Interviewer: The starting design is a 69-residue minibinder against Replication factor A protein 3 from Vitrella brassicaformis.

The target sequence is: MQNIVPFPPRIPGSMLEDSDGCKVTILGEIVTTAGNNVTVRMSDGTSVVCGILADELPQGSKFIEFEGQVKKEGQTIKVIKDSGAKVRPLHDVDMAFMNRAINLTYNATLTHLYSLPQQQ

The binder starts as: MTAEEKIDMFEKFIDDNDLPKKVKKAFKELLKEMRKYLKKKGPDNKKAEEQVRDFLKRAVAILKKLIGQ

Predicted structure:
């Protein structure tokens, strides 16, 4: 069953498993980098491996944001950055605020989608 | 335009539109959190201002998509 065409929201890490195939915006802290795989800790503490080319990472930033597609491969969940999407640096990030803001905007989106009378 | 001024404009937009109560409540709580954040960071914190403005831009885009604009 196909998800309705979503805009790429910033999502909580806890929603990754339910988002296979969806376009999302990832915001988080770089934990490790190994080749073209970047482990990102999201606003709720969830770690996710992201496919980002090494030369696309901004210099000197612990926090990043980018658009990508969630890909579930067996028990492993990755987010593959959209080709052409820019990895944006974030500085001086308050992750507690970011987590609250992300959860609030995500809930508003879900609540409205469930309320639409012609929802597929 | 300051982030607080943009918050006030978005709140008016929410109030002026016929939105489901749960959607209005969620966005109004977001605006409350943004005001708390700006107060916590202080009046001259340019990065906090930029972060709030970015969230407002994204919130406006989401809301316009939800109401078909």
């Amino acid at each position: 069953m196909q998800n309705i065409v979503p805009f790429p929201p910033r999502i909580p890490g806890s929603m990754l498993e339910d988002s296979d195939g969806c376009k999302v915006t990832i915001l988080g802290e770089i934990v490790t980098t190994a080749g073209n795989n970047v482990t990102v800790r999201m606003s709720d503490g969830t770690s996710v491996v992201c496919g980002i080319l090494a030369d696309e990472l901004p210099q000197g930033s612990k926090f990043i944001e980018f658009e990508g597609q969630v890909k579930k491969e067996g028990q492993t969940i990755k987010v593959i950055k959209d080709s052409g999407a820019k990895v944006r640096p974030l500085h001086d990030v308050d992750m507690a605020f970011m987590n609250r803001a992300i959860n609030l905007t995500y809930n508003a989106t879900l609540t409205h989608l469930y309320s639409l009378p012609q929802q597929q | 335009m300051t982030a607080e001024e943009k918050i006030d404009m978005f709140e008016k937009f929410i109030d002026d539109n016929d939105l489901p109560k749960k959607v209005k409540k969620a966005f109004k709580e977001l605006l409350k959190e943004m005001r708390k954040y700006l107060k916590k960071k202080g009046p001259d914190n340019k990065k906090a201002e930029e972060q709030v403005r970015d969230f407002l831009k994204r919130a406006v885009a989401i809301l316009k998509k939800l109401i078909g604009q």

How does it sit?

Designer: Its second and third helices lie against a target helix. Binder L30 and F55 meet a largely hydrophobic face that includes target F97, M98, A101 and L104. Around them, binder E33 pairs with target R100, K40 and K41 with D94, D54 with R10, and R58 with E65 and E67. All structures and binding effects here are computed estimates, untested by experiment. Each variant is compared with the baseline, the best design so far.

Interviewer: What does D54W do in the third helix?

Designer: It makes the design less likely to bind, by the model. The aspartate forms a salt bridge with target R10, despite lying near the like charge of E65. The variant has no reliable pose, but a bulky, neutral ring plausibly suits this charged patch poorly.

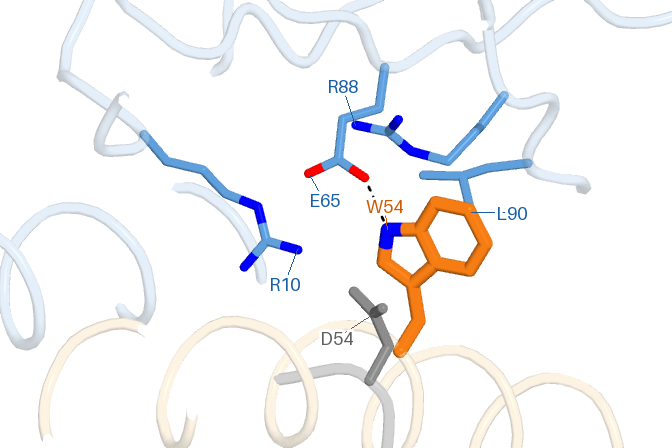
D54W near target R10, E65 and R88, with the old side chain gray, the new one orange and target residues blue. Only one of the repeated predictions is pictured each time, with dashes for its possible hydrogen bonds; a bond that most other predictions lack is treated as absent in the text.

Interviewer: And E29S together with R58K?

Designer: Predicted binding becomes much less likely. In the baseline, E29 rests on target L104, while R58 bridges to E65 and E67. Lysine keeps the charge but lacks arginine's broad hydrogen-bonding tip, and serine is a weaker helix former than glutamate. The model cannot place this variant confidently, and either mutation could be responsible.

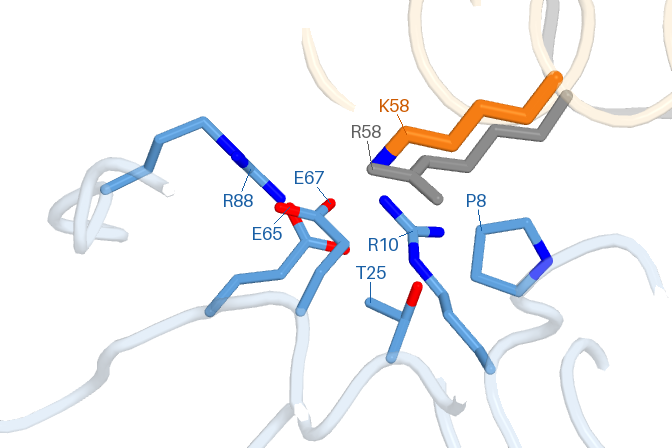
R58K overlaid on the baseline pose, near target R10, E65 and E67.

Interviewer: What about K65A, near the binder's end?

Designer: It is about as likely to bind, by the model. The lysine has no consistent partner. Alanine touches target N3 and hydrogen-bonds to it through the backbone, and binder I62 picks up target V5. These peripheral contacts bring no clear benefit, so the baseline stays.

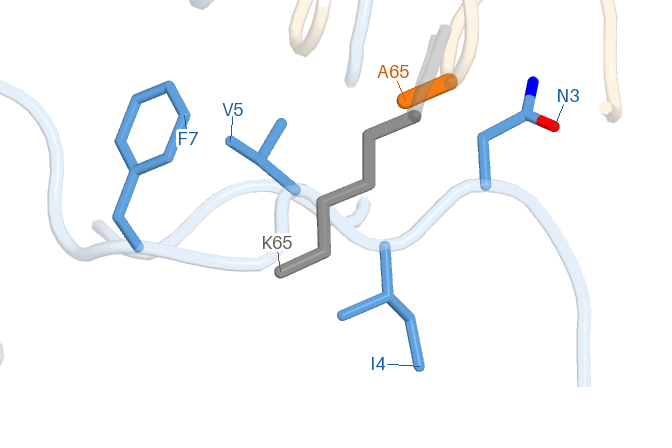
K65A with target N3, I4, V5 and F7.

Interviewer: How does V23A with Y37R fare?

Designer: The model makes it far less likely to bind. V23 only grazes target A108 and T111, whereas Y37 lies against D94 and F97. Arginine could in principle pair with D94, yet no dependable pose emerges. Losing the aromatic ring is a plausible cause, though the pair leaves that open.

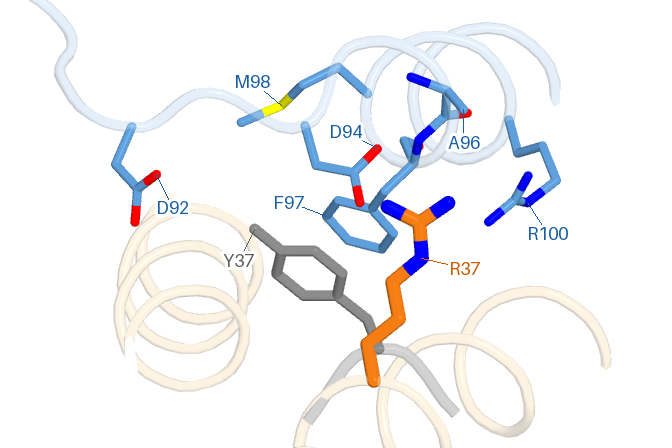
Y37R overlaid on the baseline pose, near target D94, F97 and R100.

Interviewer: What happens with E29Q and K40Q?

Designer: The predicted likelihood of binding is essentially unchanged. Q29 leans on target L104 as the glutamate does, while Q40 gives up the salt bridge to D94. Elsewhere, binder P20 gains target S115 and binder M34 loses F97. Neither charge appears essential, and the baseline stands.

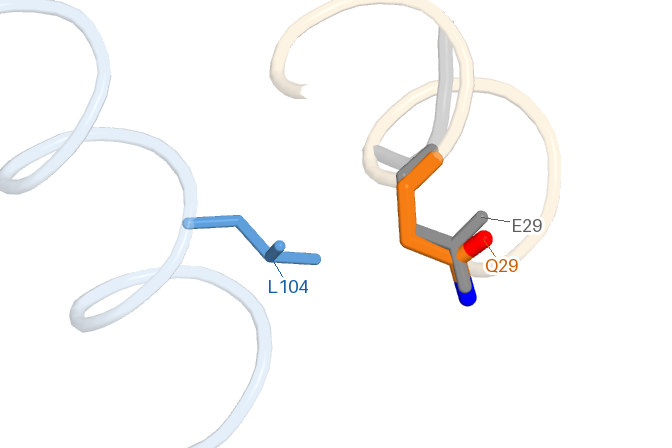
E29Q beside target L104.

Interviewer: And F27I in the second helix?

Designer: That variant is less likely to bind, the model says. Phenylalanine covers target A108, whose small side chain leaves room for a large neighbor. With isoleucine the pose is uncertain; a shorter, branched side chain may fill that space less well.

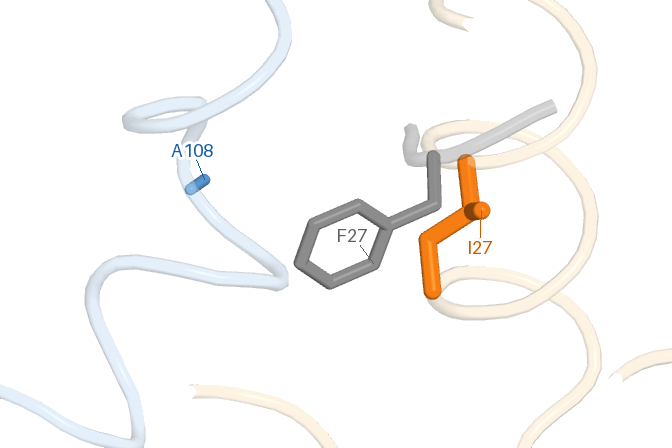
F27I beside target A108.

Interviewer: What does Y37L do?

Designer: It leaves the design much less likely to bind, by the model. Tyrosine offers a flat ring to target F97 and a polar tip near D94. Leucine has neither, and the variant finds no convincing placement. Hydrophobicity alone seems insufficient here.

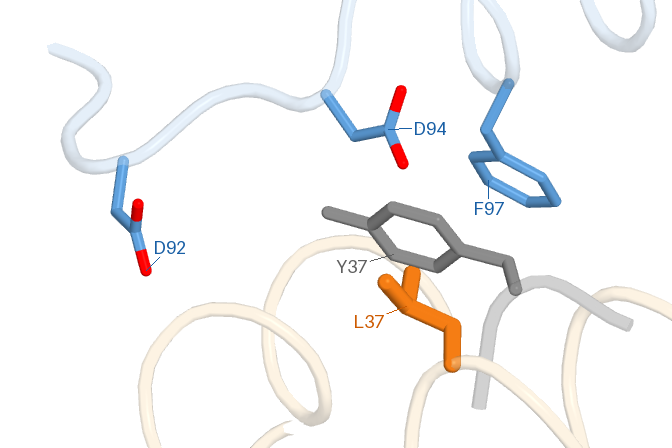
Y37L with target D92, D94 and F97.

Interviewer: And swapping one positive residue for another, K47R?

Designer: By the model, binding is neither more nor less likely to any real degree. Both side chains rest against target H91, and binder L66 gains a contact with L113. The position seems to accept either long, positive residue, and the baseline keeps its lysine.

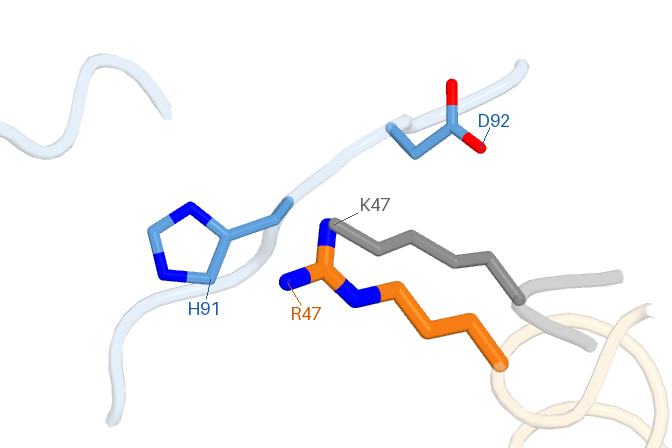
K47R with target H91 and D92.

Interviewer: What comes of E33K with D54N?

Designer: A design predicted to be far less likely to bind. E33 pairs with target R100 and touches L104, and D54 pairs with R10. The mutations reverse one charge and neutralize the other, leaving no trustworthy pose. Those arginines probably favor acidic partners, but the two effects cannot be separated.

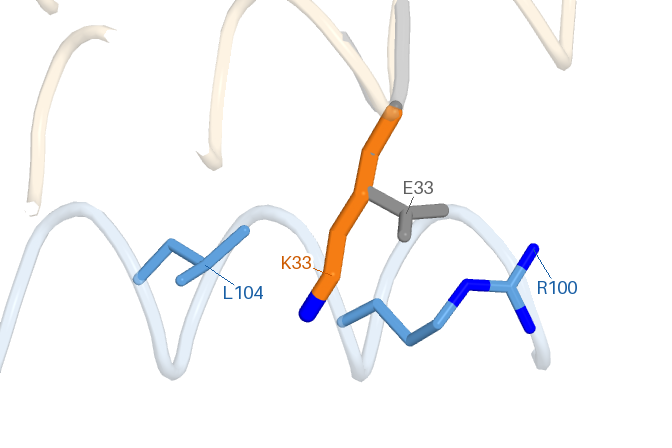
E33K overlaid on the baseline pose, near target R100 and L104.

Interviewer: How about L30M and F55W?

Designer: Together they make binding much less likely, by the model. L30 sits on target A101 and L104, and F55 touches R10, F97, M98, A101 and I102. Tryptophan may crowd this central patch, or flexible methionine may fit less snugly than leucine. Without a settled pose, both remain guesses.

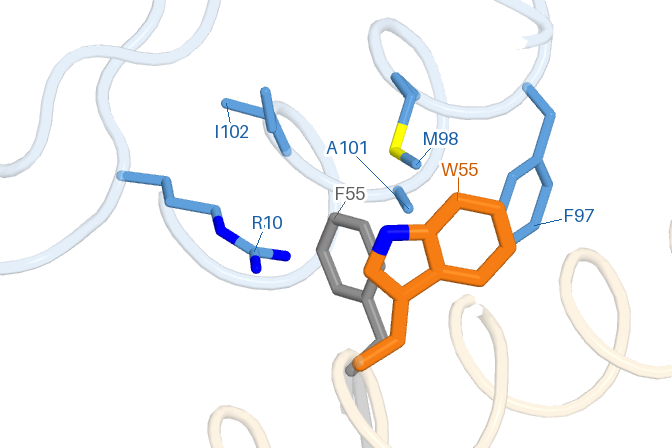
F55W overlaid on the baseline pose, near target R10, F97, M98, A101 and I102.

Interviewer: What does K40I do?

Designer: The variant is far less likely to bind, according to the model. It removes the salt bridge to target D94 and has no reliable pose. But the variant with glutamine here loses that bridge without apparent cost, so the lost contact doesn't explain this. Isoleucine's branched, nonpolar side chain may suit this polar edge of the helix badly.

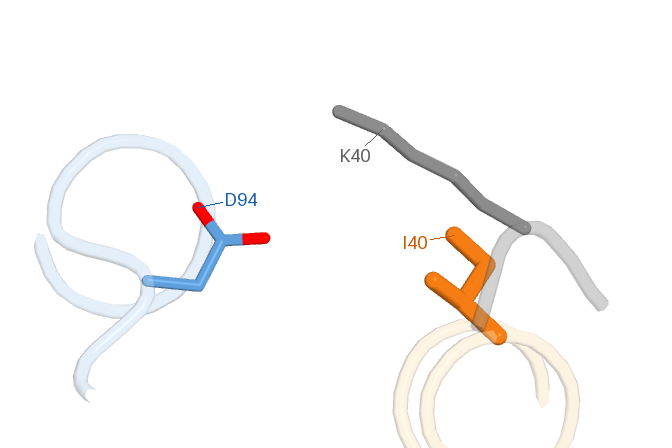
K40I beside target D94.

Interviewer: And F55V?

Designer: This design is much more likely to bind, by the model, and becomes the baseline. Valine keeps the contacts with target F97, M98 and A101 while letting go of R10 and I102. Nearby, binder Y37 gains a hydrogen bond to D94, Q51 one to the D94 backbone, and K47 a salt bridge to D92. Binder E29 and M34 lose their packing, and K40 its bridge. My inference is that the smaller side chain lets the helices seat better, bringing polar partners together.

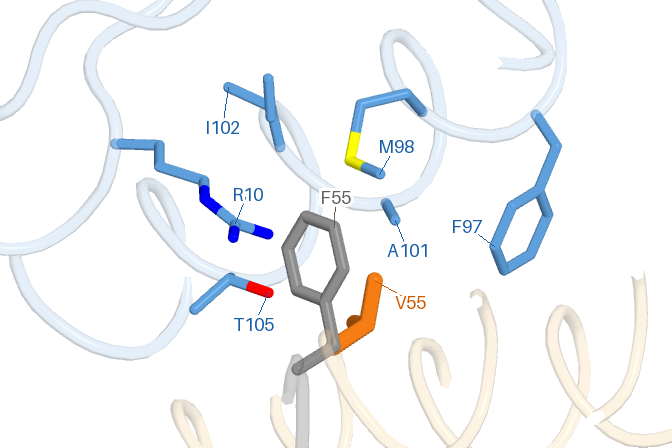
F55V with target R10, F97, M98, A101 and I102.

Interviewer: On that baseline, what about F27L with L30A?

Designer: The model rates it far less likely to bind. L27 only brushes target A108, which phenylalanine covers, and A30 keeps L104 but no longer reaches A101. Binder V23 also loses target H112. Shrinking both side chains probably leaves the hydrophobic face underfilled, though their shares are unknown.

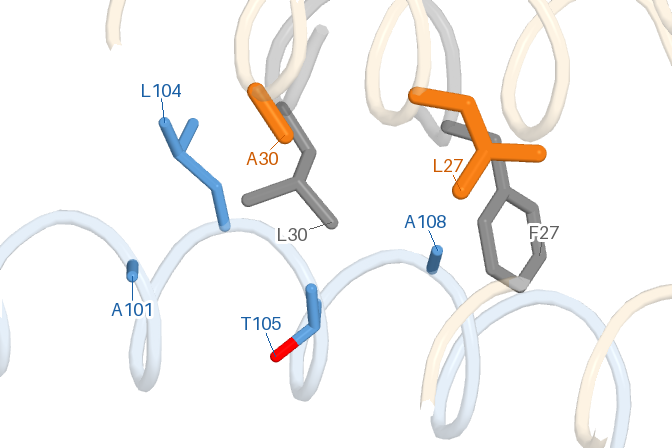
F27L and L30A with target A101, L104 and A108.

Interviewer: And A26P with L30E?

Designer: Binding is much less likely, by the model. The pose shifts: position 26 moves from target A108 to N107 and L110, and E30 leaves A101, keeping L104 and pairing with R100. Binder F27 trades A108 for L104 and L110. Proline can distort a helix and glutamate brings charge to a nonpolar patch, so either could outweigh the new salt bridge.

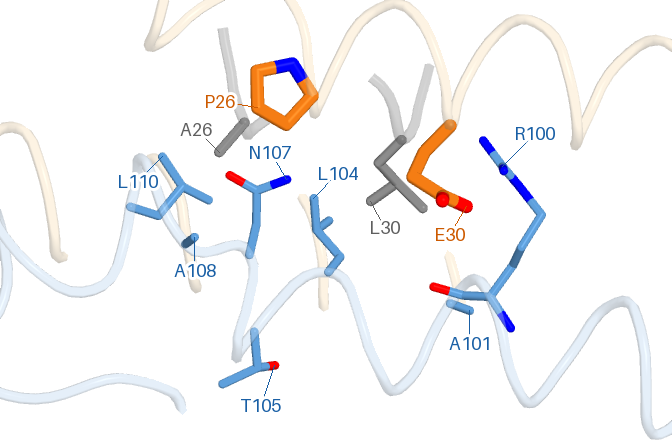
A26P and L30E with target R100, A101, L104, N107, A108 and L110.

Interviewer: What does reversing a charge with R58D do?

Designer: It makes predicted binding far less likely. Arginine bridges to target E65 and hydrogen-bonds to the P8 backbone, although it sits near the positive R10 and R88. Aspartate instead touches P9 and pairs with R10, and binder E50 gains a bridge to R88. However, the E65 link goes and binder V55 loses F97. Arginine's long reach may support a better seating than these new charge pairs do.

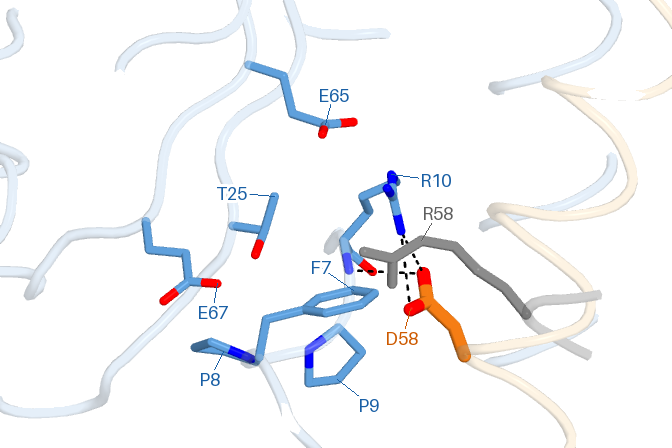
R58D with target P8, P9, R10 and E65.

Interviewer: What about L30S?

Designer: By the model, it is much less likely to bind. A small, polar serine replaces the leucine spanning target A101 and L104, and no firm pose remains. This single mutation shows that position 30 matters in its own right, presumably for its hydrophobic bulk.

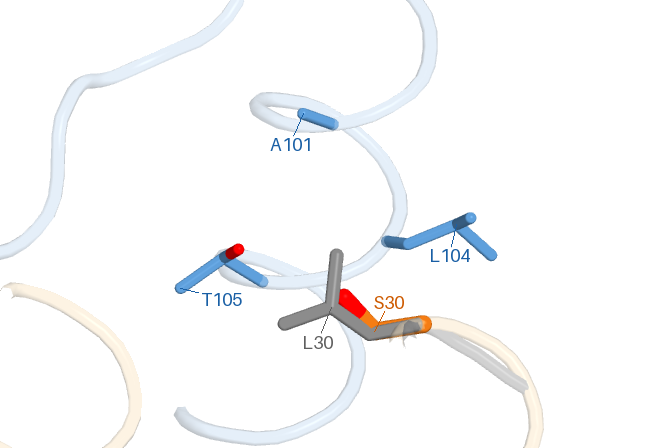
L30S overlaid on the baseline pose, near target A101, L104 and T105.

Interviewer: How do Y37I and V55I fare together?

Designer: They are far less likely to give a binding design, the model says. Y37 hydrogen-bonds to target D94 and lies on F97, while V55 fits against F97, M98 and A101. The variant cannot be placed with confidence. Given the leucine result at 37, losing tyrosine may be enough, so this says little about isoleucine at 55.

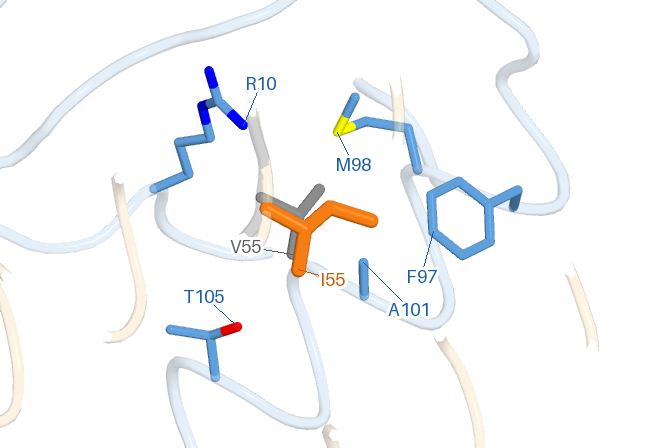
V55I overlaid on the baseline pose, near target F97, M98 and A101.

Interviewer: And I67N?

Designer: It is less likely to bind, by the model. Isoleucine only skims target H112, and asparagine has no lasting contact. Binder I62 also loses target T109. Such light contacts hardly explain the result; asparagine may unsettle the end of the third helix.

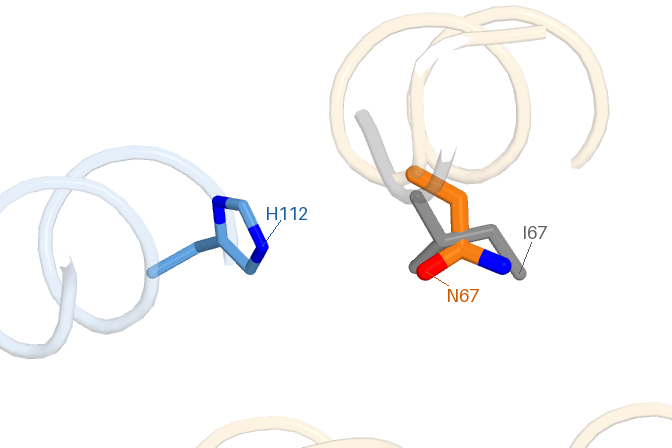
I67N beside target H112.

Interviewer: What about V23P with E29A?

Designer: The model finds this variant more likely to bind, and it becomes the baseline. V23 rests on target T111 and H112, whereas proline just grazes A108. Position 29 brushes L104 both before and after. The contacts don't explain the gain. Proline can suit a helix's first turn, and alanine favors helices, but neither can be credited alone.

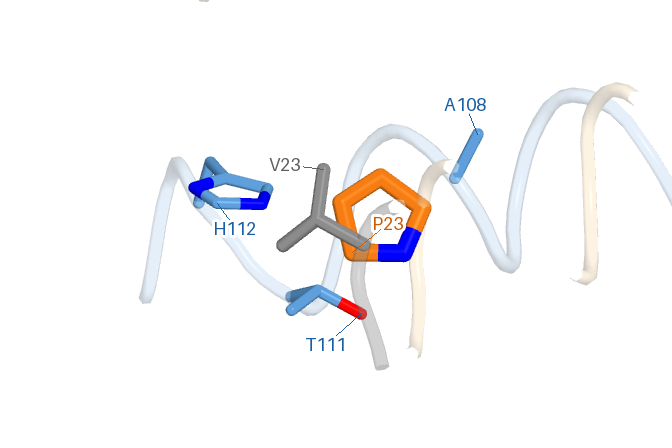
V23P with target A108, T111 and H112.

Interviewer: Which design comes out best overall?

Designer: The one carrying V23P, E29A and F55V. It has a confidently modeled interface and is predicted to be far more likely to bind than the start.

Its sequence is: MTAEEKIDMFEKFIDDNDLPKKPKKAFKALLKEMRKYLKKKGPDNKKAEEQVRDVLKRAVAILKKLIGQ

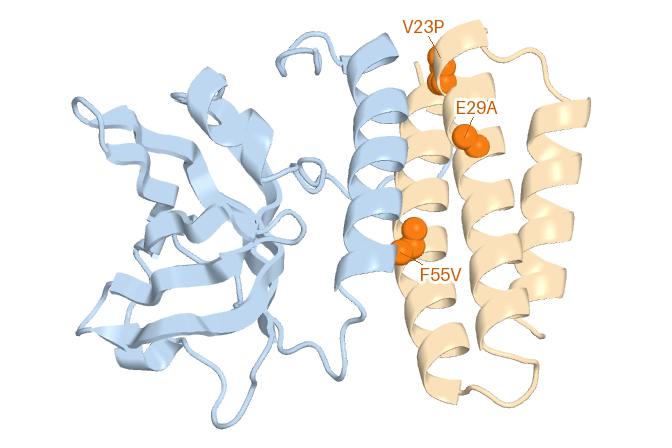
The final complex, with the target pale blue, the binder pale orange and the side chains that differ from the start as orange spheres.

Interviewer: So what does this target want from a binder?

Designer: The predictions favor a well-fitted hydrophobic center along the target helix from F97 to A108. On the binder, that means compact valine at 55, leucine at 30, phenylalanine at 27, and tyrosine at 37, meeting both target F97 and D94.

Around that center, they favor arginine at 58 for target E65 and aspartate at 54 for R10. The best design also pairs binder E33 with R100, K41 with D94 and K47 with D92, and links Q51 to the D94 backbone, though these roles are not isolated. Binder positions 29, 47 and 65 tolerate some change.

The predictions argue against large aromatics at 54 or 55, small or polar residues at 30, and aliphatic replacements at 27 or 37. They also disfavor isoleucine at 40, aspartate at 58 and asparagine at 67. New salt bridges appear to be worth little when the hydrophobic center slips to make them.